Client: The target is a DUF2007 domain-containing protein from Cyanobacteriota.

Target sequence: MEQTHKIIEFPNLPLAVYREIAAHLRQLEGVSVDLIPQTSSEFDYYQSQIAGLSVSWTSDAETRVKQILDYYKNRY

Starting minibinder: GLSEEEIFERFLEYVRKKKGEELAEEIKKKSKNLEEFFNFLEKYDPYLGKVLKKELVERIKEGNEEVLNALFQVILEAAKEAYEKYKLQ

Consultant: Every structure and binding outcome discussed here is a computational prediction, not a measurement.

Client: Binder E62 hydrogen-bonds and packs with target Y71 and forms a salt bridge with target R75. What does E62K do?

Consultant: It ranks worse, so the starting design remains the incumbent. K62 finds no lasting partner, and binder L48 and V51 lose contact with target A16. The positive charge of target R75 probably disfavors lysine here.

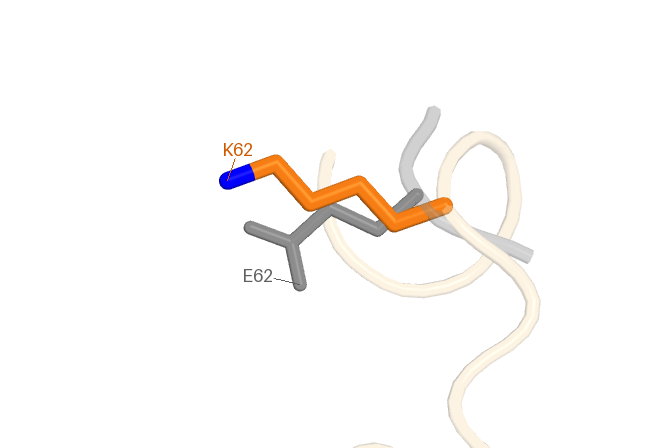
E62K, with the old binder laid onto the new pose, the old side chain gray and the new orange; target residues, blue in close-ups, are too distant to draw. Dashes in these pictures mark polar contacts in a single prediction; the text follows the consensus of the predictions, so the two can differ.

Client: What about K29R/L48E/E66D? K29 has no stable target contact, L48 rests on target A16, and E66 engages target H24 and R64.

Consultant: The predicted effect is positive, and this becomes the incumbent. E48 adds a hydrogen bond to target A16's backbone, while D66 keeps both partners and adds a backbone hydrogen bond with target Q27. R29 stays unengaged. Either new bond could contribute.

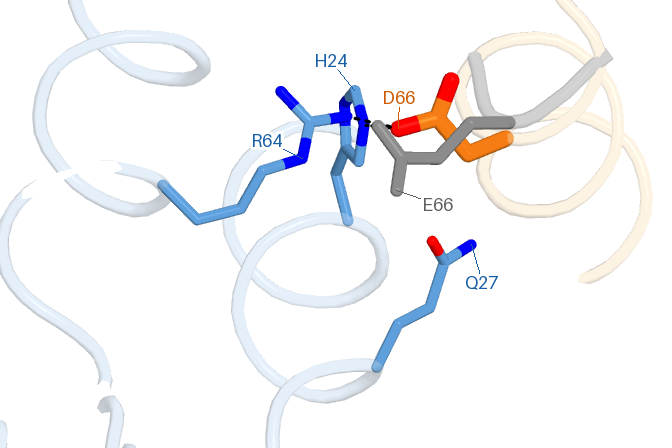
E66D beside target H24, Q27 and R64.

Client: E48T/D66H/N69E replaces both those acids, plus N69, which grazes target Q27. How does it fare?

Consultant: It ranks far worse. T48 and E69 lack lasting contacts, and H66 only brushes target H24. Losing polar anchors on two binder helices probably explains the drop.

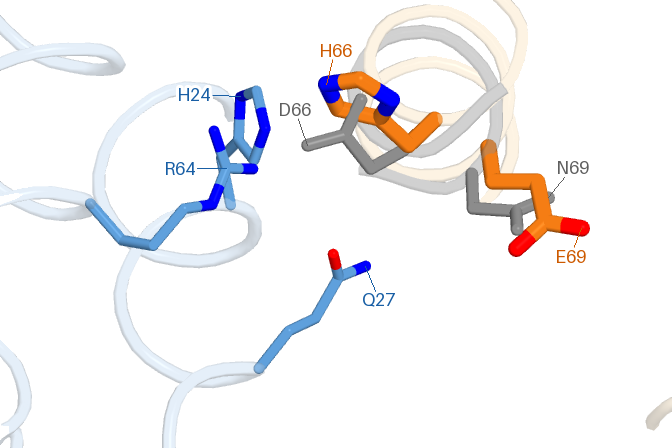
D66H/N69E with target H24, Q27 and R64.

Client: And V51I/V74T/E81Q? V51 touches target P14 and A16, V74 lies against target R19 and E20, and E81 pairs with that arginine.

Consultant: This variant is less likely to bind, by the model. I51 retains only target P14, T74 keeps both neighbors, and Q81 loses the salt bridge. The missing charge or reduced packing could be responsible.

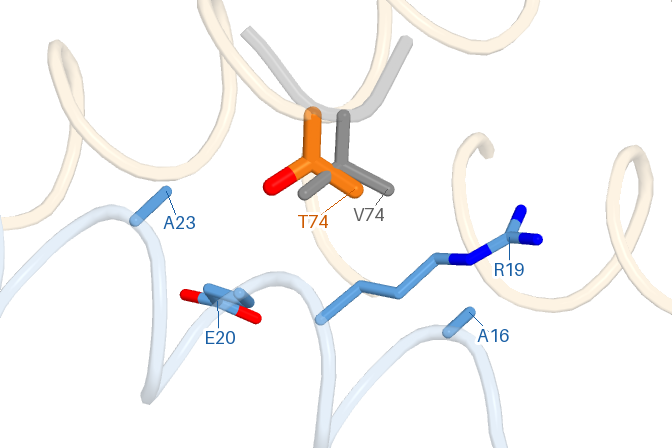
V74T among target A16, R19, E20 and A23.

Client: What of E48A alone, replacing the glutamate bonded to target A16's backbone?

Consultant: It is predicted to be very damaging. Alanine hardly reaches target A16, and new salt bridges from binder E55 and E58 to target R75 do not compensate. This isolates E48 as important, probably for its reach and ability to accept hydrogen bonds.

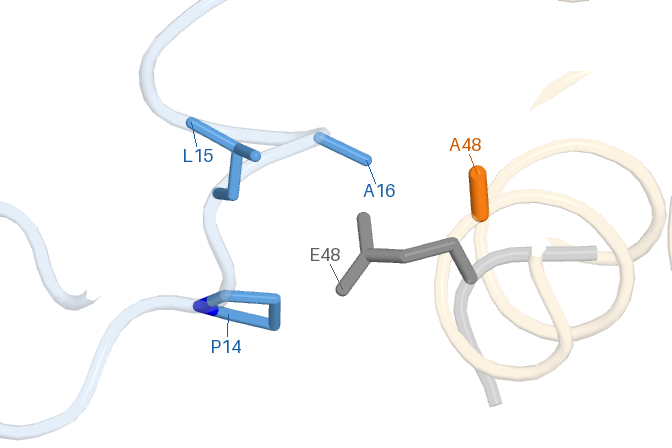
E48A near target P14, L15 and A16.

Client: How about L52Y/D66L/V67M? L52 touches target A16, D66 engages target H24, Q27 and R64, and V67 sits against target H24 and Y71.

Consultant: It ranks far worse. The binder cannot be placed reliably, so contacts cannot explain the result.

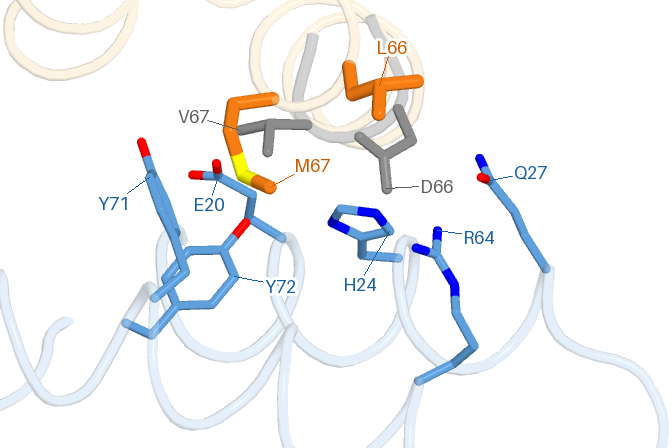
D66L/V67M with target E20, H24, Q27, R64, Y71 and Y72.

Client: And E55L/I75M? E55 touches target V17, hydrogen-bonds to target Y76 and lies near target E20. Binder I75 has no persistent target contact.

Consultant: This is predicted to improve binding and becomes the incumbent. L55 nestles against target A16 and V17, M75 remains unengaged, and binder E48 gains a salt bridge to target R19. Leucine plausibly suits this nonpolar patch while removing repulsion from target E20, though its effect is not isolated.

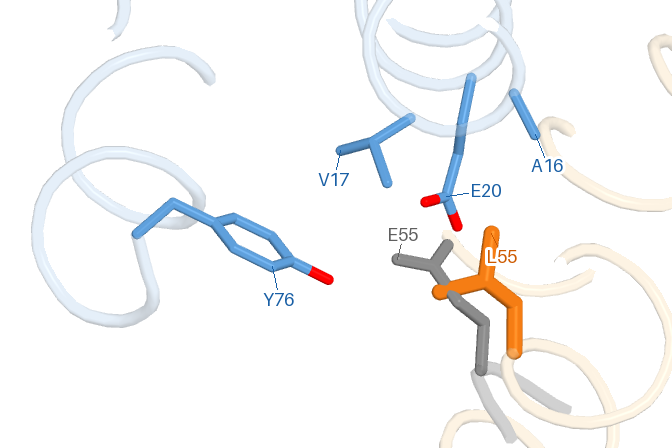
E55L beside target A16, V17, E20 and Y76.

Client: Binder A70 lies against target A23 and H24. What happens with A70L?

Consultant: The predicted effect is strongly negative. Leucine additionally reaches target Q27, but binder D66 loses its bond to that residue and its packing against target H24. The extra bulk seems to disturb a close fit.

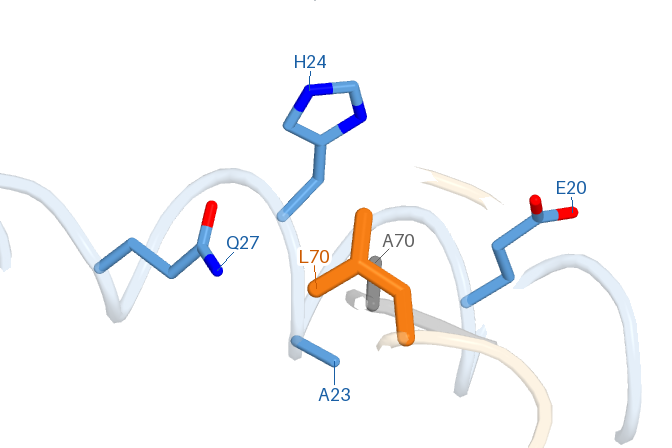
A70L with target E20, A23, H24 and Q27.

Client: Binder E48 and E81 both pair with target R19. What does E48V/E81K do?

Consultant: It is predicted to impair binding. V48 loses steady contact, K81 puts a positive charge beside the arginine, and binder E77 loses its bridge there too. Target R19 appears to prefer acidic neighbors.

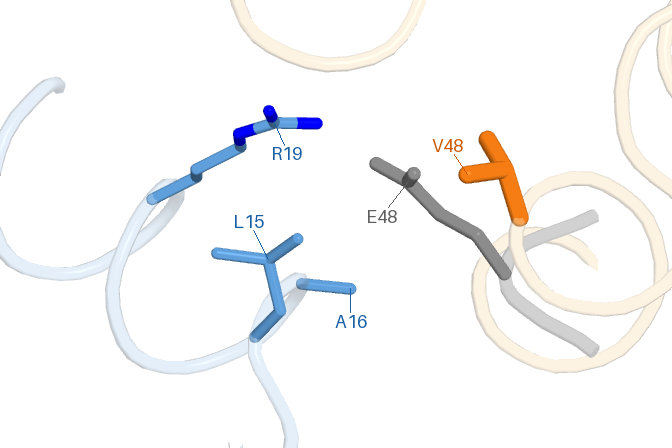
E48V near target L15, A16 and R19.

Client: Consider V67F/A78V/E81Q. V67 contacts target H24 and Y71, while A78 skims target R19 and E81 pairs with it.

Consultant: That ranks worse. F67 adds target I68 and Y72, but binder D66 and A70 lose contacts, and V78 and Q81 only graze target R19. Displacement by the ring or the lost salt bridge may outweigh the added packing.

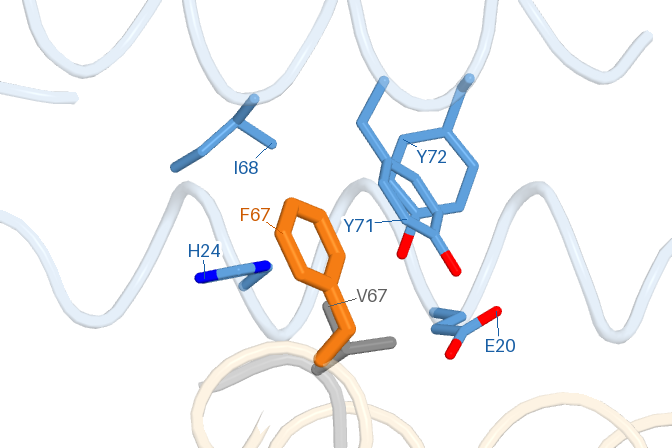
V67F among target E20, H24, I68, Y71 and Y72.

Client: And V67F/E81D, starting from those same valine and glutamate contacts?

Consultant: The predicted effect is negative. D81 preserves the bridge, and F67 touches target H24 and Y71, but binder D66 again loses packing, and binder E48 stops pairing with target R19. Phenylalanine may fit poorly, although neither variant tests it alone.

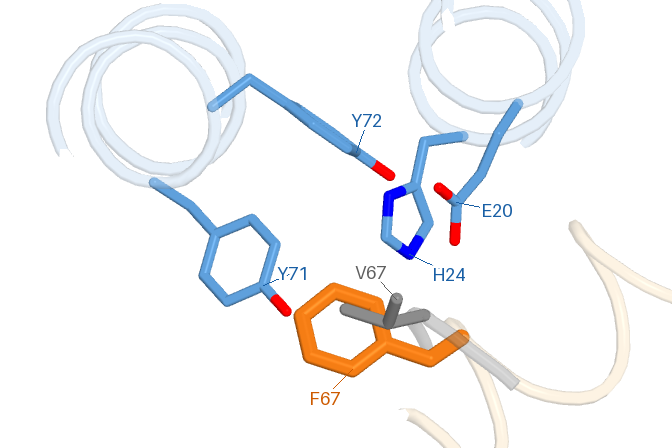
V67F with target E20, H24, Y71 and Y72.

Client: Binder L55 covers target A16 and V17. How does L55Y compare?

Consultant: It is much less likely to bind, by the model. Tyrosine keeps target V17 but trades target A16 for Y76, and binder E48 loses its salt bridge. With glutamate also in a lower-ranked design, this site seems to favor an aliphatic side chain.

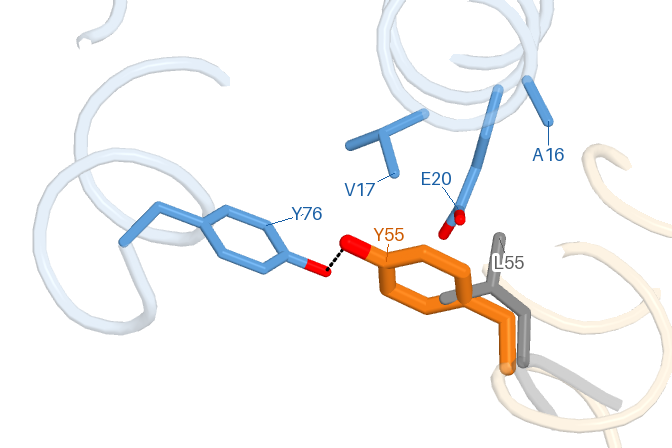
L55Y beside target A16, V17, E20 and Y76.

Client: What about R59K/D66T/V67Q? R59 bonds with target E20 and Y76, D66 with target Q27 and R64, and V67 meets target H24 and Y71.

Consultant: It is predicted to impair binding severely. K59 keeps only the salt bridge, T66 keeps only the backbone bond with target Q27, and Q67 packs where valine did. The lost links to target Y76 and R64 are plausible causes, but cannot be separated.

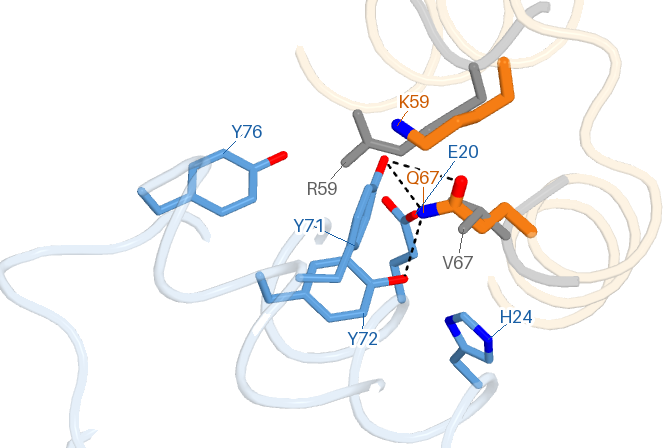
R59K/V67Q with target E20, H24, Y71, Y72 and Y76.

Client: And A70S/E77Y? A70 adjoins target A23 and H24, and E77 pairs with target R19.

Consultant: This variant ranks far worse. S70 adds hydrogen bonds to target Q27 and the backbone of target H24, while Y77 has no lasting partner. The lost salt bridge, or the cost of burying a hydroxyl, may exceed what those bonds repay.

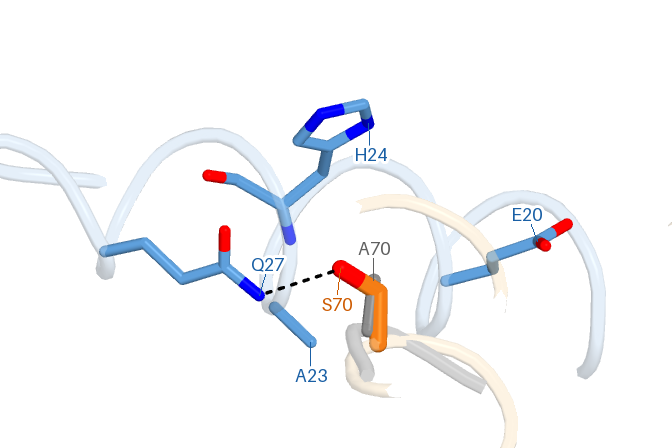
A70S near target E20, A23, H24 and Q27.

Client: Binder A78 makes only glancing contact with target R19. What does A78F do?

Consultant: It is predicted to be advantageous and becomes the incumbent. F78 lies across target L15, A16 and R19, probably filling space alanine leaves open. Binder E48 exchanges its salt bridge for a hydrogen bond to target L15's backbone, and binder Y47 gains contact with target P14.

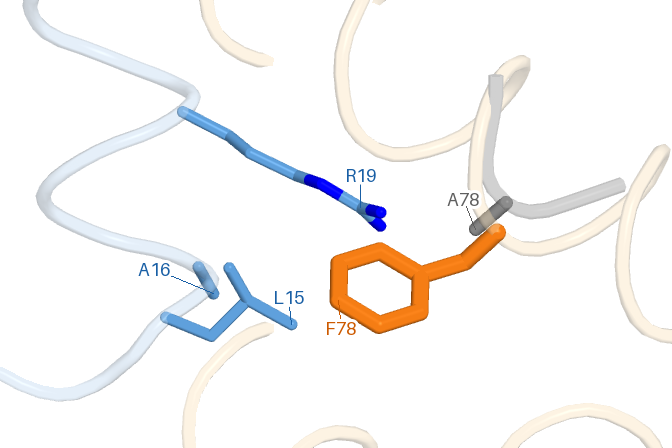
A78F with target L15, A16 and R19.

Client: Binder L71 scarcely reaches target E20. How about L71R?

Consultant: It ranks worse, so the incumbent stands. R71 forms a salt bridge with target E20, but binder L55 loses contact with target V17. Since binder R59 already pairs with that glutamate, another arginine may add little.

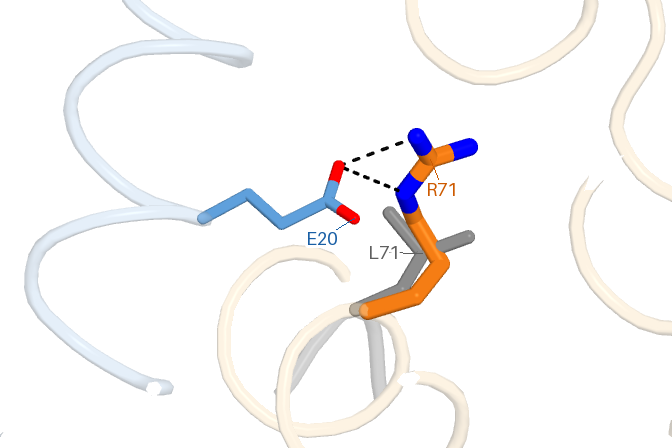
L71R beside target E20.

Client: Which design is best overall?

Consultant: The one carrying K29R/L48E/E55L/E66D/I75M/A78F. It ranks far better than the start, and its interface is predicted with confidence.

Final sequence: GLSEEEIFERFLEYVRKKKGEELAEEIKRKSKNLEEFFNFLEKYDPYEGKVLKKLLVERIKEGNEDVLNALFQVMLEFAKEAYEKYKLQ

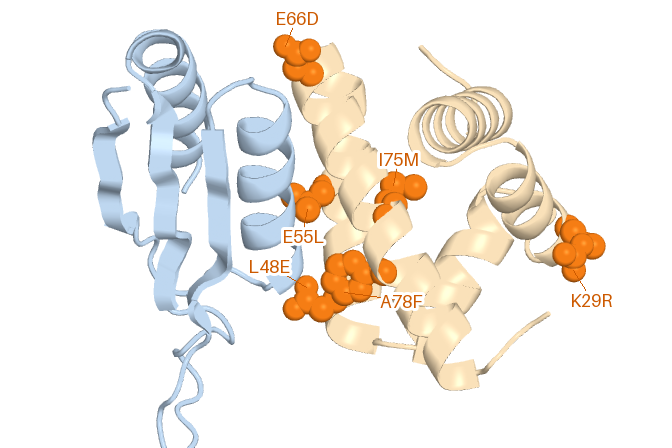
The whole final complex, with the target pale blue, the binder pale orange and side chains that differ from the start as orange spheres.

Client: What does this target want from a binder?

Consultant: The predictions favor nonpolar cover over target P14 through V17, supplied by binder Y47, V51, L52, L55 and F78, with glutamate at binder position 48 bonding to the backbone there. They also favor complementary charges: binder R59 for target E20, binder E62 for target R75, binder D66 for target R64, and binder E81 for target R19. Against target A23, H24 and Y71, compact binder A70 and V67 are preferred, though the evidence for valine comes from combined edits.

On the binder, they argue against shortening E48, reversing the charge at 62 or 81, or placing tyrosine at 55, leucine at 70 or arginine at 71. An added contact is worth judging alongside those it displaces.